Substitutions in an antibody against a Trm112 family protein

The target is a Trm112 family protein from Planctomycetia: MDDTFLAQLRCPLDPKREATLAREDQHLVCSRCNCRFPIKQGLPVLVPDEVELPPQTREVSQLPCQRAANREKNRK

The starting antibody Fv, numbered sequentially along each chain (H: heavy, L: light; target residues take no prefix), is: VH: QVHLVQSGAEVKEPGSSVTVSCKASGGIFGISGVSWVRQAPGQGLEWMGGIIPYYGVTTSAQRFQGRVTFTADESTTTVYMDLSSLRSDDTAVYYCARARVAFDMDSGRFLLTDLRSWGQGTLVTVSS VL: EIVMTQSPATLSLSSGERATLSCRASRSVGKFLAWYQQKPGQAPRLLIYDASTRATGFSARFAGSGSGTEFTLTISSLQSEDSAIYYCQQSDVGSDITFGQGTKVEIK

Predicted complex (target, then binder):
Amino acid sequence: MDDTFLAQLRCPLDPKREATLAREDQHLVCSRCNCRFPIKQGLPVLVPDEVELPPQTREVSQLPCQRAANREKNRK
Amino acid sequence: QVHLVQSGAEVKEPGSSVTVSCKASGGIFGISGVSWVRQAPGQGLEWMGGIIPYYGVTTSAQRFQGRVTFTADESTTTVYMDLSSLRSDDTAVYYCARARVAFDMDSGRFLLTDLRSWGQGTLVTVSS
Amino acid sequence: EIVMTQSPATLSLSSGERATLSCRASRSVGKFLAWYQQKPGQAPRLLIYDASTRATGFSARFAGSGSGTEFTLTISSLQSEDSAIYYCQQSDVGSDITFGQGTKVEIK
């Protein structure tokens, strides 16, 4: 698996498209919210349906990447 | 629990174009991809392509290159499929479906995979 | 293009029997294989993804298996509501998504 294109990815849960992803074994891990996207058969799966939430987080809306999004929607 | 609601049935003349809309509700728009699949009467399923709005990515099945375009409007959480140069064998039910997105790190390309939630379908009839 | 071939075309069984549906890919698709159930007048519904992972809302009677080029869907005890057409679908890297032609399951 070549990591050349990894630098192009941003955490799909970050509406500002700023949070980066780093590879850790069989996951890509968000630099900001620490959620984990599985790598299945060599392909990262970038959807909320299959995200592993960090400890102490019960739902996606509690993630740091999502808190900024909620403020932006409320101001509009 | 994402709901996809498609625009109503259409009757079209050969040589014209059609736009089918697919409005998403009940989820985070744009993070998932949207694939389009059609089914001619009494026939199987045919993938047409799709769009990943968050990444600004579209892909079209080779059979439809040059005739199909996918767009998205984030403000209305709606995706669109435009099919041009219609002919009678384009008569089908057109489905939108929420697709799982994967990323190919070797080529830098996004992939649409399994189709998780399906719209109700839109019948497009192309008169002869 | 990856051609997906399903067999049999029609499977007619009694309630309570086990159904075995086959799906073959013209080249390896790894485990990027899904199964869909479609009832008359309805949109297809995702049943199995990643070859063997059952989608939410389907009972354990449905099981998928296989990898590479050969895949199987098993329905362990047919119920009347299982009467439908079942499609397999591949989504391997570097190829357009393609579906098999379908297997119609009928309850006698």

All structures and effects here come from prediction, and real binding may differ.

1. Q: Would you keep the H:Phe103 to Trp variant or drop it? A: Drop it; predicted binding suffers. In CDR-H3, the phenylalanine packs against target Phe5 and Leu9 while its backbone hydrogen-bonds to that of Pro44. The variant has no reliable modelled pose, perhaps because the larger ring does not fit this hydrophobic spot.

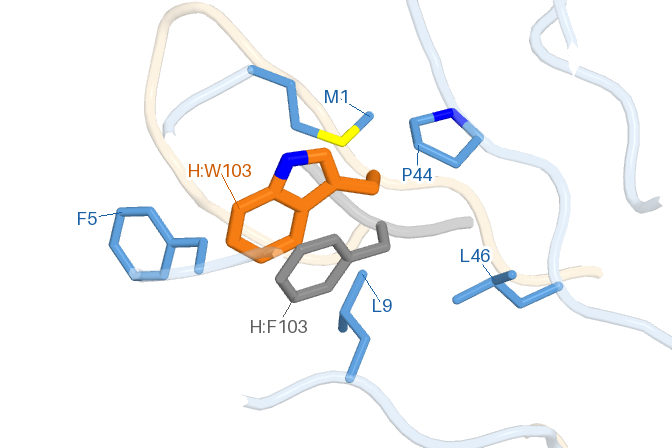
H:Phe103 to Trp near target Phe5, Leu9 and Pro44, with the old side chain gray, the new one orange and target residues blue. These views use one predicted model apiece and draw its polar contacts as dashes; the text follows the consensus of the predictions, so the two can differ.

2. Q: True or false: relative to the working design, H:Arg116 to Lys would favor binding? A: True, as predicted, and the variant becomes the working design. This CDR-H3 position stays positive but trades a salt bridge with Glu50 for one with Asp49; the shorter lysine may suit that acidic pair better. H:Leu111 gains packing on Leu43, while H:Arg100 loses it on Val45 and H:Met105 on Asp3.

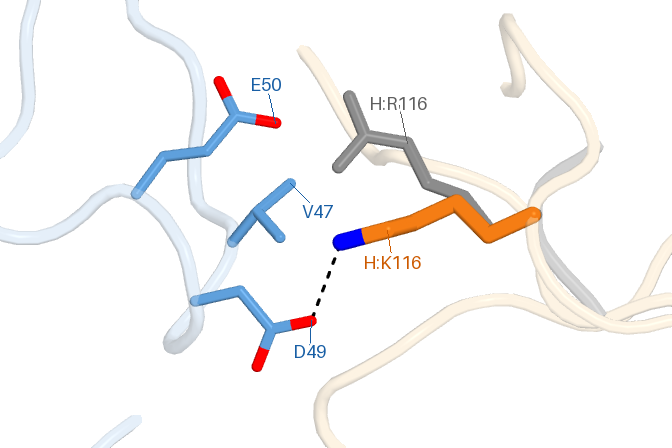
H:Arg116 to Lys near target Asp49 and Glu50.

3. Q: H:Asp106 to Tyr, H:Ser107 to Phe and L:Asp50 to Thr: keep or toss? A: Toss; computed binding worsens sharply. The two CDR-H3 residues only graze Phe5 (H:Asp106 also Met1), while L:Asp50 in CDR-L2 forms a salt bridge with Lys40. No dependable pose emerges. Removing that charge or adding two rings could each be responsible.

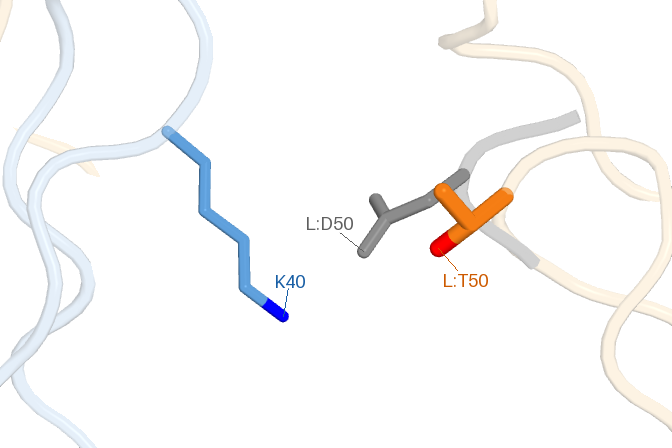
L:Asp50 to Thr near target Lys40.

4. Q: Should I expect H:Tyr54 to Ser to leave binding intact, or change it? A: Expect a change for the worse. This CDR-H2 tyrosine packs on Pro12 and Arg17, hydrogen-bonds to the backbone of Cys11 and Asp14, and bonds to Arg17 through its own backbone. The variant's placement is uncertain, but serine is probably too small to replace the ring's packing.

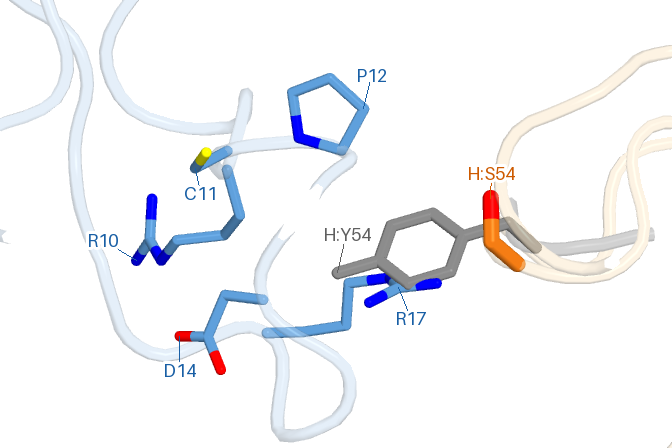
H:Tyr54 to Ser near target Cys11, Pro12, Asp14 and Arg17.

5. Q: Does H:Leu111 to Tyr help or hurt? A: It hurts predicted binding badly. The CDR-H3 leucine rests against Leu43, and with tyrosine the complex cannot be placed with confidence. There may be too little room for a long, rigid ring.

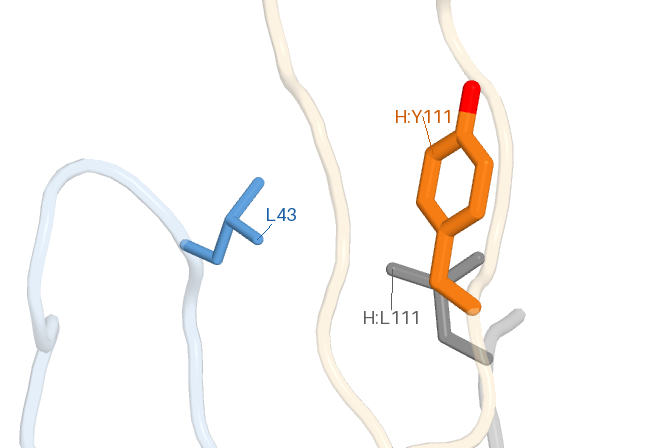
H:Leu111 to Tyr near target Leu43.

6. Q: Would you keep or drop the variant combining H:Ile28 to Met, H:Ser107 to Arg and L:Phe32 to Val? A: Drop it; modelled binding suffers greatly. H:Ile28 in CDR-H1 packs on Val60, H:Ser107 brushes Phe5, and L:Phe32 in CDR-L1 lies against Gln41 and Leu43. No trustworthy pose results. Shrinking the phenylalanine could cost packing, but the three effects cannot be separated.

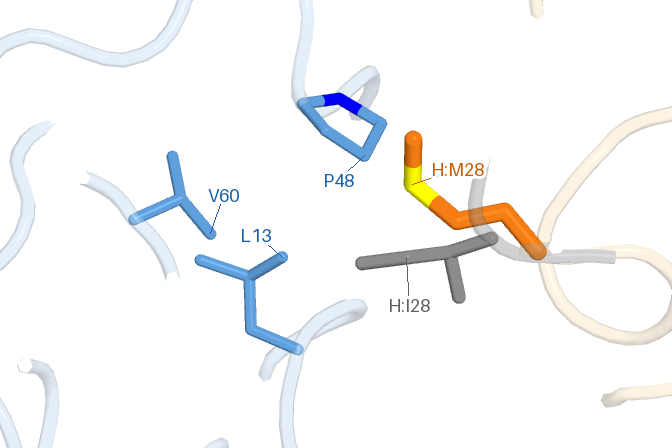
H:Ile28 to Met near target Leu13, Pro48 and Val60.

7. Q: True or false: H:Ser32 to Phe would favor binding? A: False; it is predicted to disfavor it. The CDR-H1 serine makes only slight contact with Pro48, and the variant yields no settled pose. Rings often pack well on proline, so the contacts leave this loss unexplained.

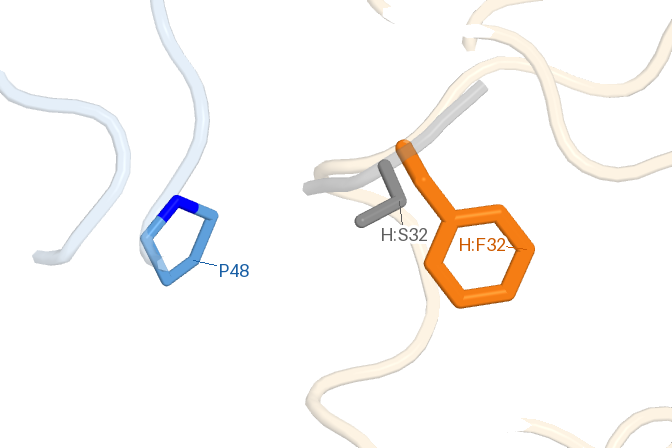
H:Ser32 to Phe near target Pro48.

8. Q: H:Tyr55 to Val: keep or toss? A: Toss; expected binding is much worse. The CDR-H2 tyrosine packs on Leu9 and Leu46 and hydrogen-bonds to the backbone of Arg10. The variant lacks a credible pose, plausibly because valine has neither the ring's reach nor a hydroxyl.

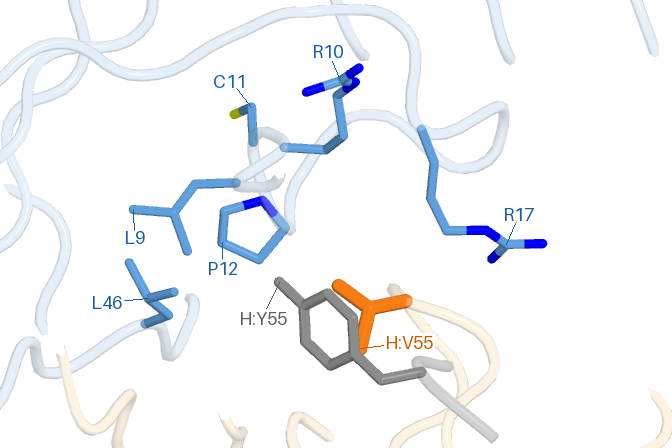
H:Tyr55 to Val near target Leu9, Arg10 and Leu46.

9. Q: Should I expect H:Ala102 to Thr to leave binding intact, or change it? A: Expect a change for the better; this is the new working design. Alanine at this CDR-H3 position packs only on Leu43, whereas threonine also reaches Val45, and H:Arg100 regains its Val45 contact. The small branched side chain seems to fill the space better. The gain comes despite losing H:Leu111's packing on Leu43, L:Lys31's on Gln41, and the L:Asp50 salt bridge to Lys40.

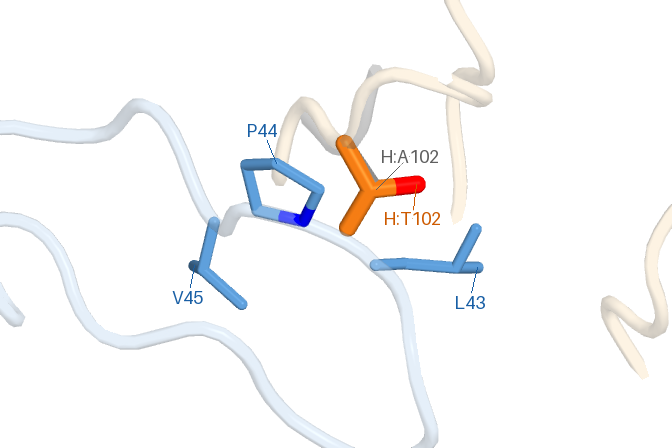
H:Ala102 to Thr near target Leu43, Pro44 and Val45.

10. Q: Do H:Tyr54 to Trp, H:Phe103 to Asn and L:Gly30 to Ser together help or hurt? A: They hurt predicted binding severely. H:Tyr54 lies against Cys11, Pro12, Asp14 and Arg17, H:Phe103 against Phe5 and Leu9, and L:Gly30 in CDR-L1 skims Gln41. The new pose is unresolved. Polar asparagine seems a poor match for hydrophobic partners, though no substitution can be singled out.

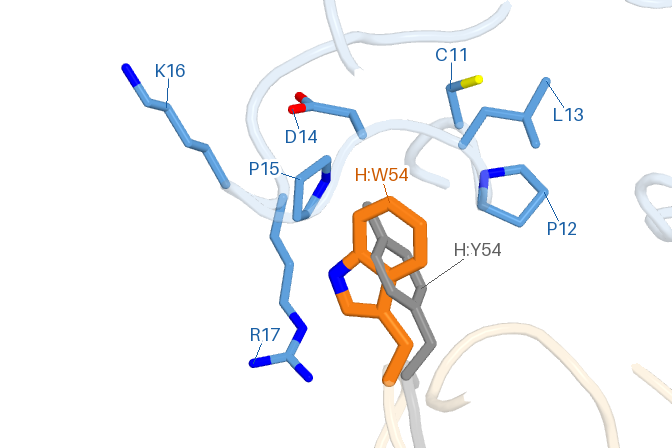
H:Tyr54 to Trp, overlaid on the earlier design's pose, near target Cys11, Pro12, Asp14 and Arg17.

11. Q: Would you keep or drop the variant with H:Arg98 to Leu, H:Phe103 to Tyr and H:Lys116 to Met? A: Drop it; computed binding falls steeply. H:Arg98 and H:Lys116 in CDR-H3 both form salt bridges with Asp49, which their neutral replacements cannot do. Tyrosine also adds a hydroxyl to the ring that meets Phe5 and Leu9. With no reliable pose, either explanation remains possible.

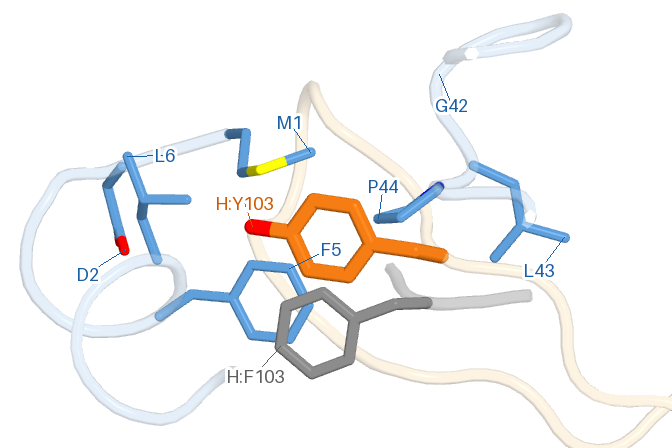
H:Phe103 to Tyr near target Phe5, Leu6 and Pro44.

12. Q: True or false: combining H:Pro53 to Thr, H:Arg98 to Lys and H:Phe103 to Leu would favor binding? A: False; the prediction strongly disfavors it. H:Pro53 in CDR-H2 hardly contacts Arg17, but may shape its loop. Lysine preserves the charge that faced Asp49, and leucine the hydrophobicity that faced Phe5 and Leu9, yet no convincing pose forms. Shape may matter too, though the cause is not isolated.

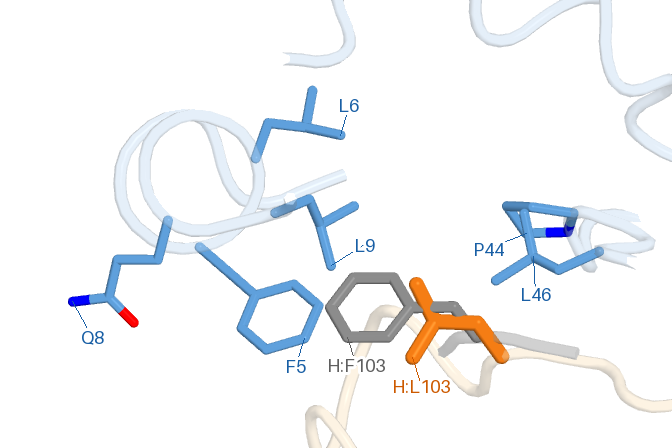
H:Phe103 to Leu near target Phe5, Leu9 and Pro44.

13. Q: H:Ser32 to His, H:Tyr54 to Phe and H:Asp114 to Val: keep or toss? A: Keep; predicted binding improves greatly, and all three enter the working design. Histidine packs on Pro48, which serine only grazed. H:Phe54 still packs on Pro12 and Arg17 but gives up the tyrosine's hydrogen bonds and its contacts with Cys11 and Asp14, suggesting that the ring matters more than the hydroxyl. Position 114 in CDR-H3 has no lasting target contact before or after. Elsewhere, H:Tyr55 trades Leu46 for Pro12, H:Val101 replaces H:Arg100 against Val47, H:Lys116 adds packing on Asp49, and framework H:Glu74 loses its salt bridge to Arg17. The credit belongs to the combination.

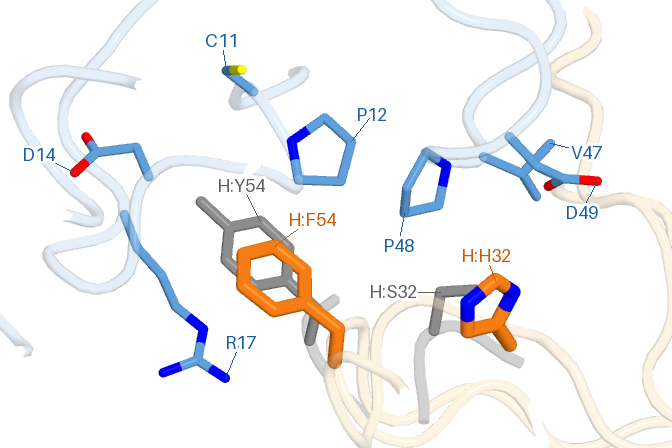
H:Tyr54 to Phe and H:Ser32 to His near target Pro12, Arg17 and Pro48.

14. Q: Should I expect H:Gly108 to Ala to leave binding intact, or change it? A: Expect a change for the worse. Alanine turns a glancing CDR-H3 contact with Phe5 into packing, but H:Tyr55 loses its packing on Leu9. The added methyl may shift the fit, or the loop may need glycine's flexibility.

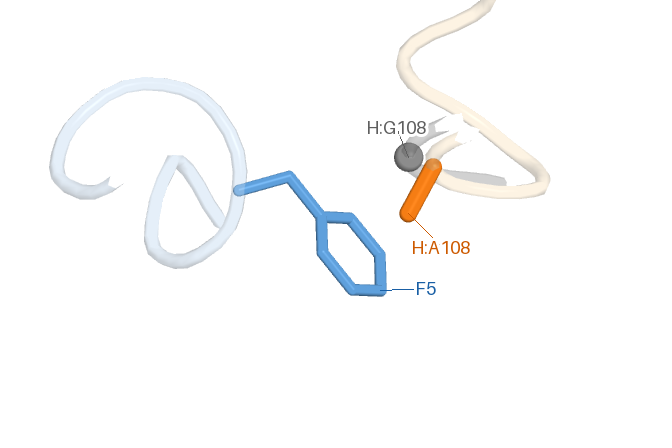
H:Gly108 to Ala near target Phe5.

15. Q: Does H:Leu111 to Asn help or hurt? A: Neither; predicted binding is about the same, and the working design stays. Leucine now only brushes Leu43, and asparagine makes no persistent contact. H:Ile31 loses packing on Leu13, and H:Thr102 on Val45. Given the earlier tyrosine result, avoiding bulk here appears to matter more than staying hydrophobic.

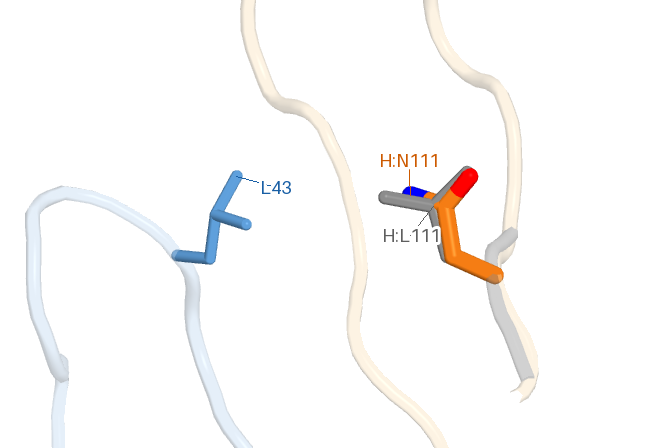
H:Leu111 to Asn near target Leu43.

The best design is variant 13, carrying H:Ser32 to His, H:Tyr54 to Phe, H:Ala102 to Thr, H:Asp114 to Val and H:Arg116 to Lys. It is predicted to bind far better than the start, with moderate confidence in its interface.

Its sequence is: VH: QVHLVQSGAEVKEPGSSVTVSCKASGGIFGIHGVSWVRQAPGQGLEWMGGIIPFYGVTTSAQRFQGRVTFTADESTTTVYMDLSSLRSDDTAVYYCARARVTFDMDSGRFLLTVLKSWGQGTLVTVSS VL: EIVMTQSPATLSLSSGERATLSCRASRSVGKFLAWYQQKPGQAPRLLIYDASTRATGFSARFAGSGSGTEFTLTISSLQSEDSAIYYCQQSDVGSDITFGQGTKVEIK

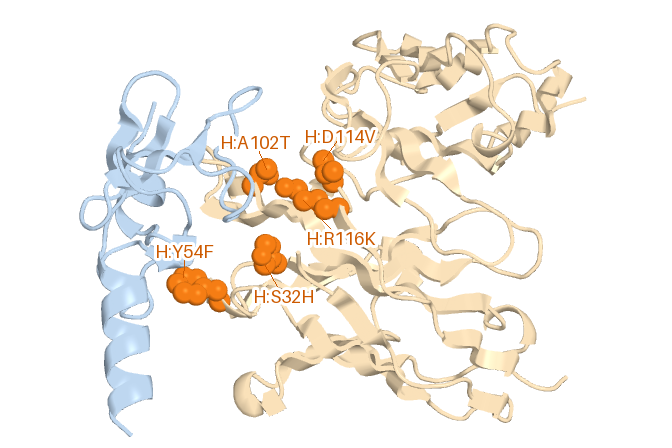
The whole final complex, with the target pale blue, the binder pale orange and side chains that differ from the start as orange spheres.

The predictions favor a CDR-H3 that pairs its backbone with target Pro44 and Leu46, placing H:Phe103 on Phe5 and Leu9, H:Phe110 on Leu9 and Leu46, and a small branched H:Thr102 on Leu43 and Val45. They favor aromatic rings at H:54 and H:55 around Pro12, with H:Ile31 and H:His32 on Pro48. Positive H:Arg98, H:Arg100 and H:Lys116 meet Asp49 and Glu50, while L:Asp50 faces Lys40 and L:Phe32 covers Gln41 and Leu43.

They disfavor small side chains at H:54 or H:55, phenylalanine at H:32, alanine at H:108 and tyrosine at H:111. Every variant replacing H:Phe103 is predicted to bind worse, although only tryptophan is tested alone.